Mutating a nanobody against a bacterial VOC domain protein

The target was a bacterial VOC domain-containing protein: MFFQCAEAFVTIATNNFSELVDFYIQFLSQKPSNYIPNVYAQFQLSGLKIAIFKPKESHLAEFNDSFKSSMSLCLEVKDLETVMSHLENLGHPPFHEITNASHGREVYAYDIDGNRIILHQSHAKGKF

The starting nanobody, numbered sequentially along its chain, was: EVQLVESGGGLVQAGGSLRLSCVASGITLENRYMAWYRQPPGNERDWVATIFRELTKEADSVKGRFTVSRDNAKNTLYLQMNSLEPEDTATYYCWDGRRRIWGQGTLVTVSS

Structure prediction before any mutation:
Amino acid sequence: MFFQCAEAFVTIATNNFSELVDFYIQFLSQKPSNYIPNVYAQFQLSGLKIAIFKPKESHLAEFNDSFKSSMSLCLEVKDLETVMSHLENLGHPPFHEITNASHGREVYAYDIDGNRIILHQSHAKGKF
Amino acid sequence: EVQLVESGGGLVQAGGSLRLSCVASGITLENRYMAWYRQPPGNERDWVATIFRELTKEADSVKGRFTVSRDNAKNTLYLQMNSLEPEDTATYYCWDGRRRIWGQGTLVTVSS
Repeated sequence: MFFQCAEAFVTIATNNFSELVDFYIQFLSQKPSNYIPNVYAQFQLSGLKIAIFKPKESHLAEFNDSFKSSMSLCLEVKDLETVMSHLENLGHPPFHEITNASHGREVYAYDIDGNRIILHQSHAKGKF
Repeated sequence: EVQLVESGGGLVQAGGSLRLSCVASGITLENRYMAWYRQPPGNERDWVATIFRELTKEADSVKGRFTVSRDNAKNTLYLQMNSLEPEDTATYYCWDGRRRIWGQGTLVTVSS
């Protein structure tokens, strides 16, 4: 028996909907799709859809601390320093130095709600 | 209504120090992205420093001389500026990264 699903994507819950959507508009240089103000927005990345939603008030406690989450949005980028400078100009600089590893270089960044974004630049191309 | 009010600017001799304050009302600064920017005369605004939770970062041009900090009890953002140089002359702005709201600015003039 094989697992089957029609679609898979990542969701981000937020109580700061317009602000978080505005962050991703500027960071990704992309307008959202399926946009419903204060309710729902989508962004299409390479091979991944991200949806931002405002949870119902009865569910707020479920989503109230992302800073120490085990999950991260990982973005493979062509030029790590260019993306870091972009984030600096947005007022969201990566706080730590670039980490060198066997597979590439990486640095952590955070959105306005503290969701972790790992920026990674591979040494070797073709990791898909 | 959200307001950011900067203070502590003034005239200082090169090598001197100043401490800028930004008092916030209508928001709580704890755990927010907050930043300082500066606008030199006749130039664009430049990023100076950011604080988010326990994390801070200062621009390379001021690293080691400027320190951003926050006092949550006073709802106040600070910029400690040491070893000031004439090139640091600018209007300094407090910025709330969530709402993208600016203060009115405080002028810092560093004389030779």

Every structure and binding outcome here was predicted by computation, and none was measured.

The first round changed Arg53 to Phe and Thr56 to Val in the nanobody's CDR2, and predicted binding was essentially unchanged. Phe53 lay against the target's Phe67 as the arginine had, and position 56 still only grazed target Phe95. The starting design remained the current lead.

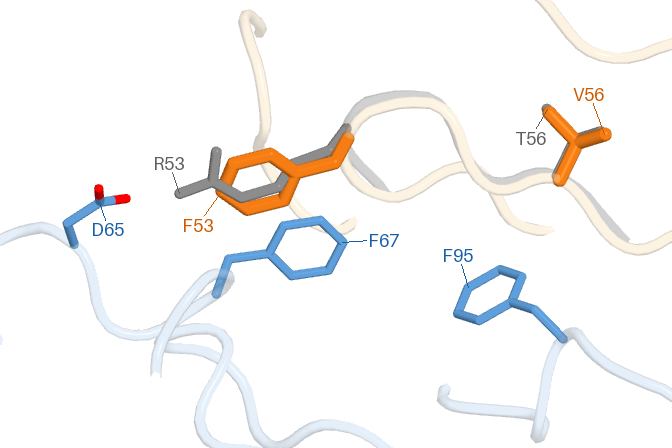
Arg53 to Phe and Thr56 to Val near target Phe67 and Phe95, with old side chains gray, new ones orange and target residues blue. Throughout, dashed lines are the polar contacts of just the one model drawn; the text counts only contacts that most of the models share.

Round two, Phe52 to Trp and Leu55 to Gly in CDR2, scored below the current lead. The tryptophan kept the same target partners, Phe67, Phe95, Tyr110 and Gly114, but glycine gave up the leucine's packing on Phe95 and Tyr110. The salt bridge from nanobody Lys63 to target Glu97 also disappeared. Lost hydrophobic cover was a plausible cause, though the bulkier ring may have contributed.

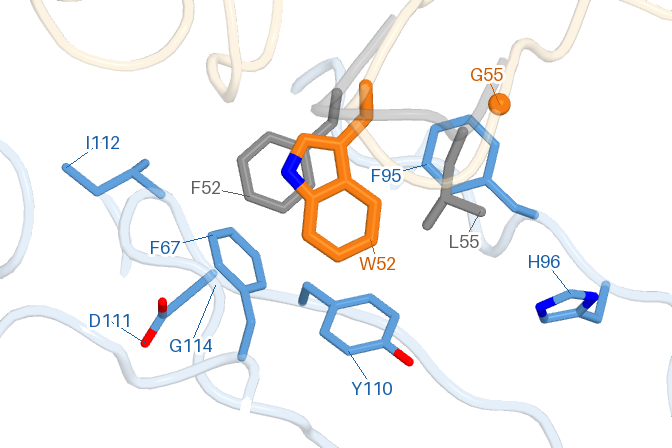
Phe52 to Trp and Leu55 to Gly beside target Phe67, Phe95 and Tyr110.

With Phe52 to Gln, Arg53 to Glu and Lys57 to Arg, predicted affinity decreased sharply. No reliable complex emerged, so only the old contacts offered clues. Phe52 had sat among the target's aromatic rings, a poor setting for a polar amide, while Lys57 had lain over target Pro93 and Phe95 and hydrogen-bonded to the Pro94 backbone.

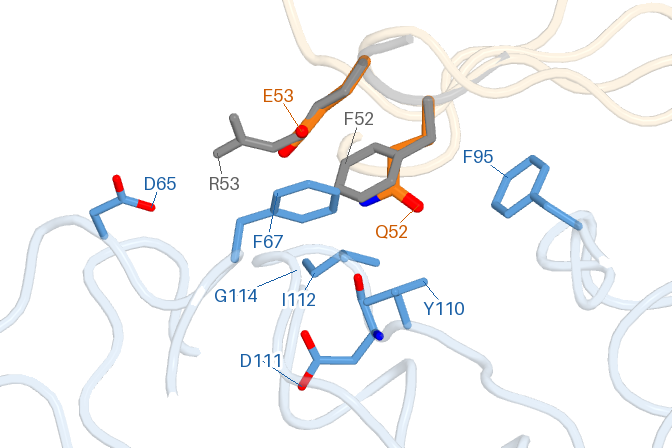
Phe52 to Gln and Arg53 to Glu, overlaid on the earlier pose near target Asp65, Phe67 and Phe95.

Round four paired Thr50 to Val in CDR2 with Trp95 to Ser in CDR3, and predicted binding was reduced. Valine preserved the packing on target Pro93 and Phe95 but had no hydroxyl to bond to the Gly91 backbone. Serine lost the tryptophan's contact with that same glycine, so both mutations probably loosened the hold on this target loop.

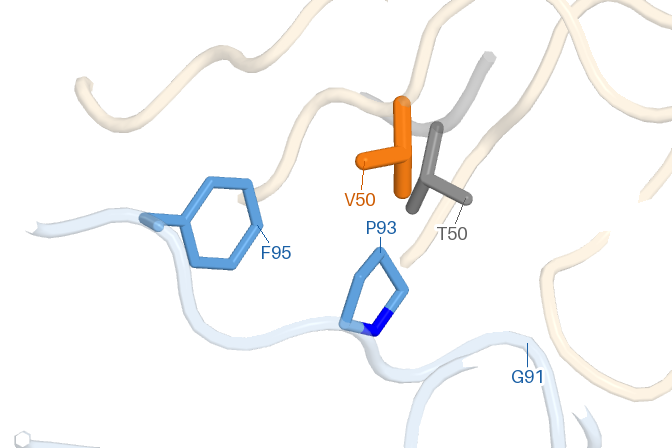
Thr50 to Val beside target Gly91, Pro93 and Phe95.

Next came Tyr33 to Pro in CDR1 and Thr56 to Ser. This variant was superior by the score and became the current lead. Proline kept the contacts with target His92 and Ile112, while giving up Phe95 and a hydrogen bond to the Tyr110 backbone. Nanobody Phe52 now reached Ile112 and Trp95 reached His92, although Arg99 lost its salt bridge to target Glu19. Since position 56 remained peripheral, I suspect the compact proline let its neighbours settle more snugly.

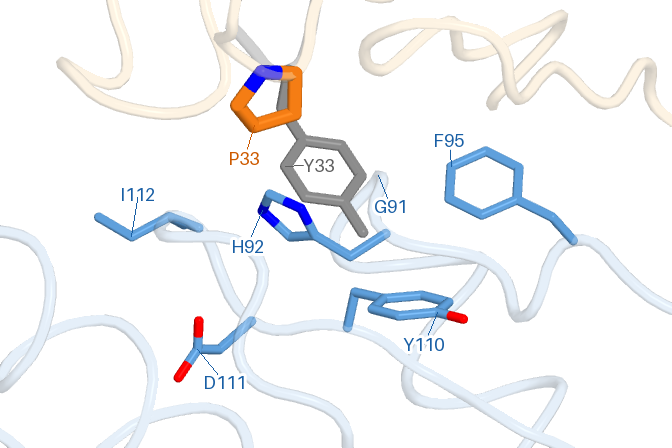
Tyr33 to Pro near target His92, Phe95, Tyr110 and Ile112.

In round six, Phe52 to Tyr with Gly97 to Asn in CDR3 scored far below the new lead. Tyr52 added hydrogen bonds to the target backbone at Ile112 and Gly114, and Asn97 bonded to Gly91 and His92. However, nanobody Trp95 came off Gly91 and His92. The new polar contacts may not have repaid that lost packing and the cost of shedding water.

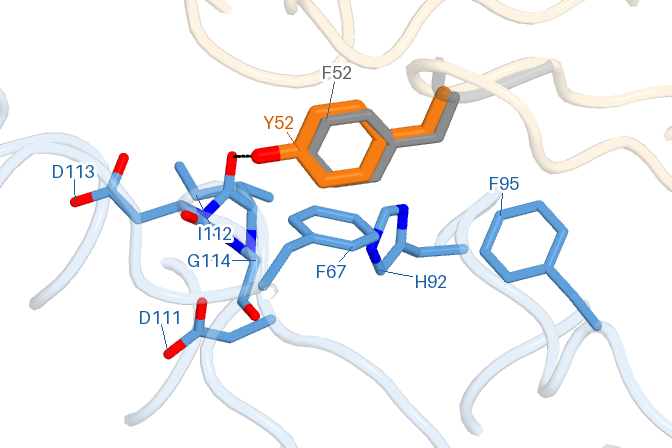
Phe52 to Tyr among target Phe67, His92, Phe95, Ile112 and Gly114.

Pro33 to Arg and Gly97 to Ala followed, and predicted binding was greatly reduced. The arginine hydrogen-bonded to target His92 and the Pro93 and Tyr110 backbones, while the alanine hardly engaged the target. Meanwhile, nanobody Thr50 lost its hold on Gly91 and Pro93, and Trp47 left Glu88. The larger residues seemed to win contacts at their neighbours' expense.

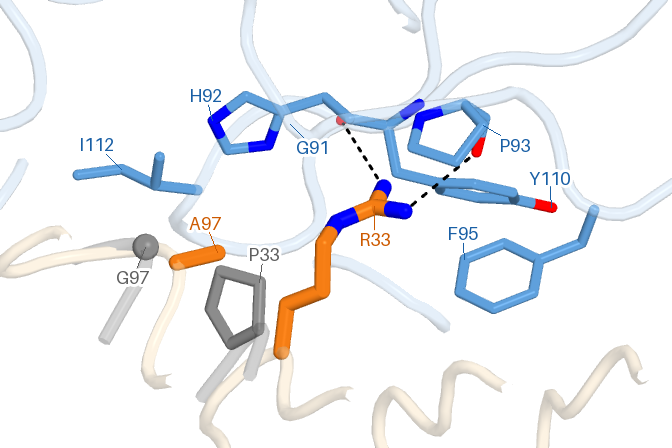
Pro33 to Arg and Gly97 to Ala near target Gly91, His92, Pro93 and Tyr110.

Round eight tried Ser56 to Arg and Arg100 to Thr, which proved far inferior by the score. Arg56 merely brushed target Phe95. In CDR3, Thr100 lost the arginine's salt bridge to target Asp22 and hydrogen bond to Gln26, though Arg99 picked up Asp22. Nanobody Phe52 slipped off Ile112 and Trp95 off Gly91 and His92, which may have mattered more.

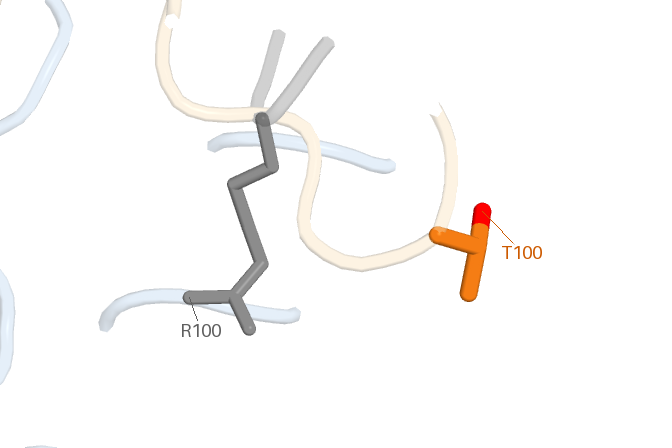
Arg100 to Thr, with the old binder overlaid on the new pose and no target residue close enough to draw.

Round nine combined Asn31 to Asp in CDR1 with Arg99 to Lys and Arg100 to Ser. Predicted affinity increased, and all three were carried into the current lead. Where Arg99 had only skimmed target Glu19, lysine packed against it, formed a salt bridge and hydrogen-bonded to Asn16. That made it the likeliest contributor, since neither Asp31 nor Ser100 held a lasting contact. Arg100's bonds to Asp22 and Gln26 were evidently dispensable in this setting.

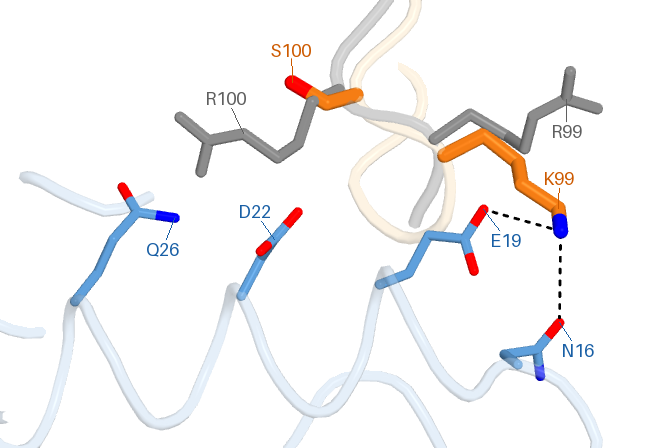
Arg99 to Lys and Arg100 to Ser near target Asn16, Glu19, Asp22 and Gln26.

Glu54 to Asp, Ser56 to Thr and Ser100 to Asn together left predicted binding about the same, and the lead was kept. Positions 54 and 100 stayed clear of the target and 56 remained marginal, which probably explained the tolerance. Nanobody Lys57 lost its bond to the target's Pro94 backbone without an evident penalty.

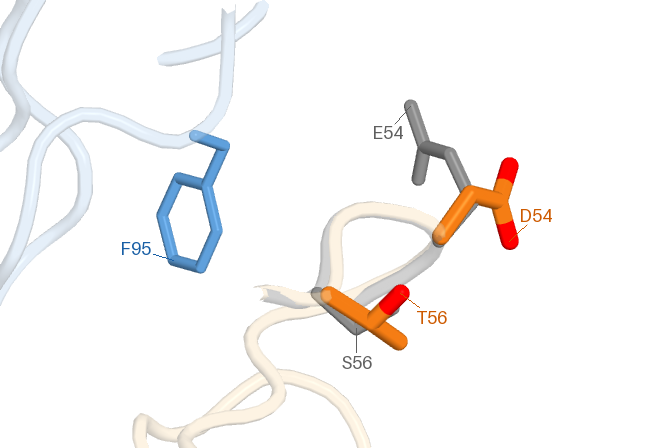
Ser56 to Thr and Glu54 to Asp, shown with target Phe95.

Round eleven made Phe52 to Val, Ser56 to Thr and Arg98 to Gly, and the score fell far below the lead's. The complex could not be modelled with confidence. In the lead, Arg98 in CDR3 packed on target Asn16 and Ile112, bonded to the Ile112 backbone and formed a salt bridge with Asp113. Glycine had no side chain for these jobs, and valine was probably too short to replace the Phe52 ring.

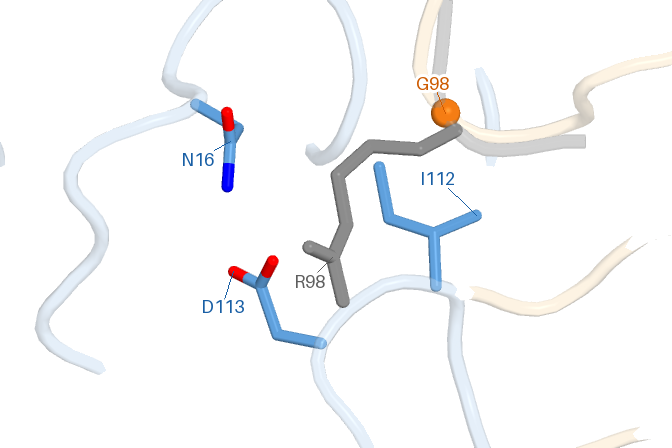
Arg98 to Gly, overlaid on the earlier pose beside target Asn16, Ile112 and Asp113.

Predicted affinity also decreased steeply with Phe52 to Asn and Trp95 to Pro, again without a dependable pose. The pair removed the rings that had covered target Phe67, Phe95 and Ile112 on one side and Gly91 and His92 on the other. Proline may also have distorted the base of CDR3.

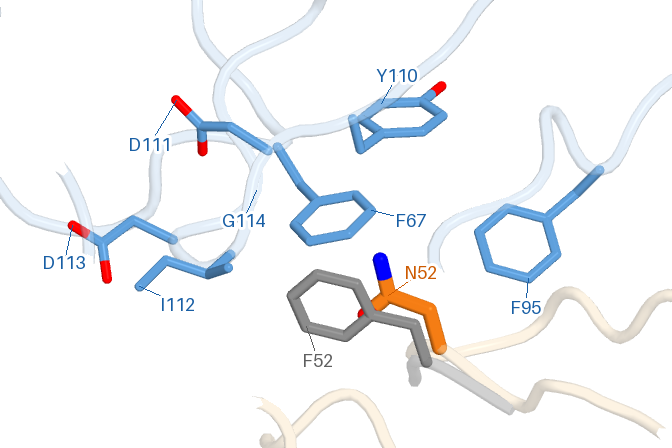
Phe52 to Asn, overlaid on the earlier pose near target Phe67, Phe95 and Ile112.

In round thirteen, Leu55 to Gln and Lys99 to Arg greatly reduced predicted binding. Glutamine kept target Phe95 and gained a hydrogen bond to His96, but lost Tyr110. Arginine returned to a glancing contact with Glu19, without the lysine's bonds there and to Asn16, and the link from nanobody Lys63 to target Glu97 broke. A positive charge at 99 apparently did not guarantee the right geometry.

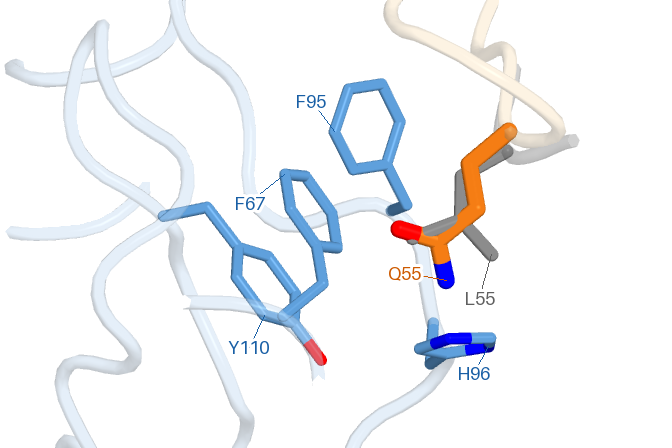
Leu55 to Gln beside target Phe95, His96 and Tyr110.

The combination of Thr50 to Ile, Phe52 to Ile and Arg98 to Phe scored far below the lead. Its placement on the target was uncertain. All three replacements were hydrophobic, but they removed the hydroxyl that bonded to target Gly91, the ring against Phe67 and Phe95, and the charge paired with Asp113.

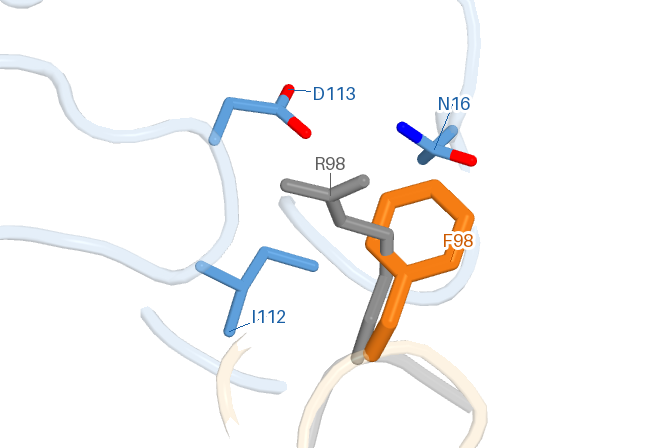
Arg98 to Phe, overlaid on the earlier pose near target Asn16, Ile112 and Asp113.

Round fifteen introduced Thr50 to Glu, Leu55 to Ile and Gly97 to Ala, and was much inferior by the score. With no trustworthy pose, I could only infer that a long, charged glutamate fitted badly where threonine had nestled against target Gly91, Pro93 and Phe95. The subtler mutations could also have contributed.

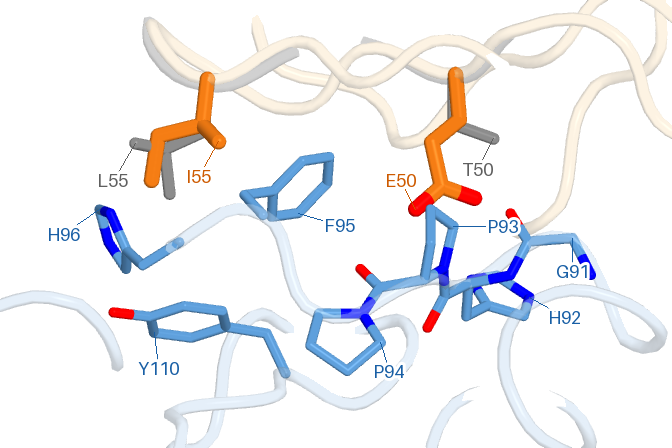
Thr50 to Glu and Leu55 to Ile, overlaid on the earlier pose near target Gly91, Pro93, Phe95 and Tyr110.

Phe52 to Asp, Leu55 to Met and Gly97 to Ala brought a large decrease in predicted affinity. No convincing complex formed. Methionine kept position 55 hydrophobic, so the stronger suspect was aspartate, whose charge would be costly to bury against target Phe67, Phe95 and Ile112.

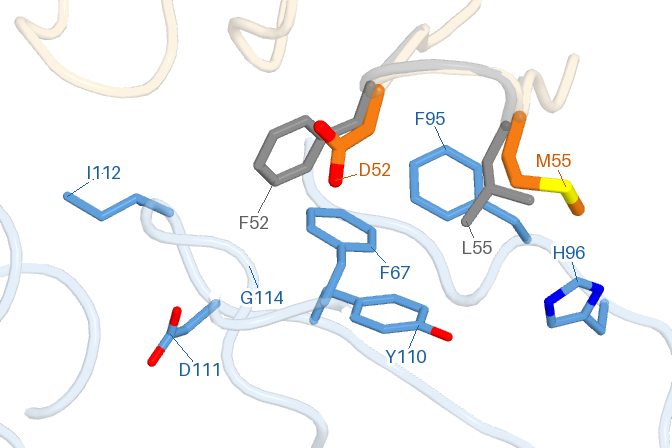
Phe52 to Asp and Leu55 to Met, overlaid on the earlier pose near target Phe67, Phe95, Tyr110 and Ile112.

For Arg53 to Lys with Leu55 to Lys, predicted binding was strongly reduced. The nanobody shifted position, and neither lysine held on to the target. In the lead, Arg53 had paired with target Asp65 and rested on Phe67, while Leu55 covered Phe95 and Tyr110. Position 53 had earlier tolerated phenylalanine, so the charge at 55 seemed the likelier problem.

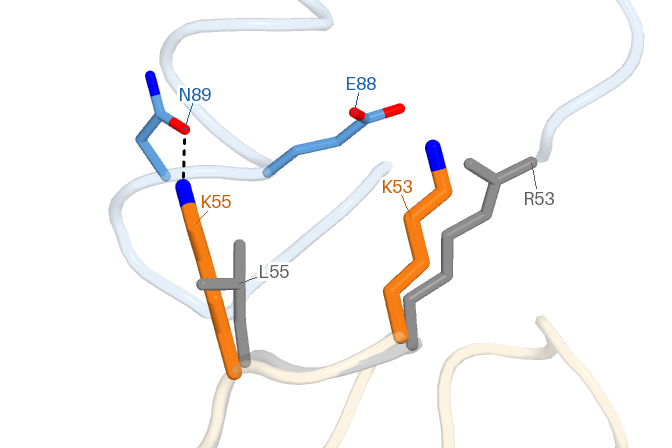
Leu55 to Lys and Arg53 to Lys, with the old binder overlaid on the new pose and target Glu88 and Asn89 drawn.

Round eighteen changed Lys57 to Ile, Trp95 to Ser and Arg98 to Trp, and scored far lower than the lead. The pose was unresolved. These mutations put at risk Lys57's grip on target Pro93 to Phe95, Trp95's packing on Gly91 and His92, and Arg98's salt bridge to Asp113, so no single cause stood out.

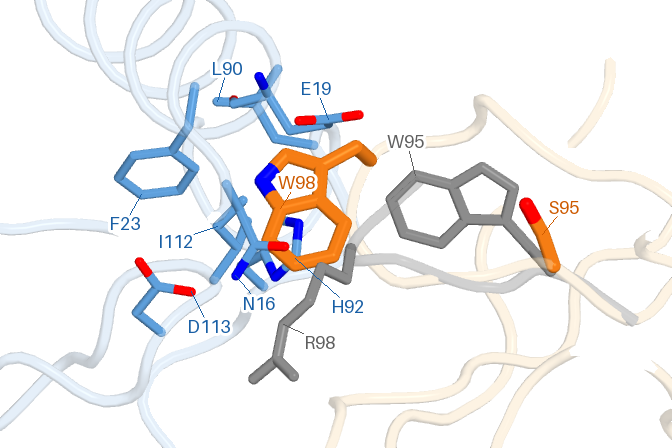
Arg98 to Trp and Trp95 to Ser, overlaid on the earlier pose near target Asn16, His92, Ile112 and Asp113.

With Arg98 to Phe and Lys99 to Glu, predicted affinity decreased drastically, and no credible pose was found. Phenylalanine could not pair with target Asp113, and glutamate would have faced a like charge at Glu19. Together they probably removed CDR3's electrostatic match to this acidic patch.

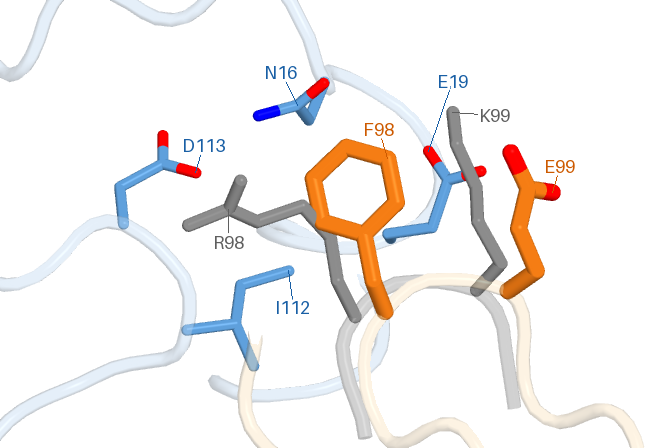
Arg98 to Phe and Lys99 to Glu, shown with target Asn16, Glu19, Ile112 and Asp113.

The best design was therefore the lead from round nine, carrying Asn31 to Asp, Tyr33 to Pro, Thr56 to Ser, Arg99 to Lys and Arg100 to Ser. It scored far above the start, with a confidently predicted interface.

Its sequence was: EVQLVESGGGLVQAGGSLRLSCVASGITLEDRPMAWYRQPPGNERDWVATIFRELSKEADSVKGRFTVSRDNAKNTLYLQMNSLEPEDTATYYCWDGRKSIWGQGTLVTVSS

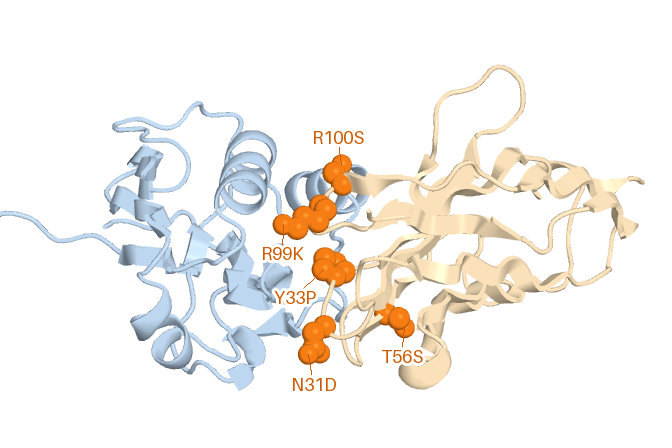
The final complex, with the target pale blue, the nanobody pale orange and side chains that differ from the start as orange spheres.

The predictions favored a hydrophobic centre, with nanobody Phe52 and Leu55 covering the target's Phe67, Phe95, Tyr110 and Ile112. Along the target loop from Gly91 to Phe95, they favored a compact Pro33, a small hydroxyl-bearing Thr50, the broad ring of Trp95 and the long side chain of Lys57, supported by framework Tyr37 and Trp47. Around the edge, they favored positive charges facing target acids: Arg98 at Asp113 and Lys99 at Glu19, with Arg53 at Asp65 and Lys63 at Glu97 also present. Nanobody positions 54, 56 and 100 accepted conservative mutations.

The predictions argued against polar or charged residues at nanobody positions 52 and 55, shrinking Trp95, enlarging Gly97, removing the positive charges at 98 and 99, and adding hydrogen bonds that displaced existing packing. Because mutations always came in groups, each of these single-position preferences remained an inference.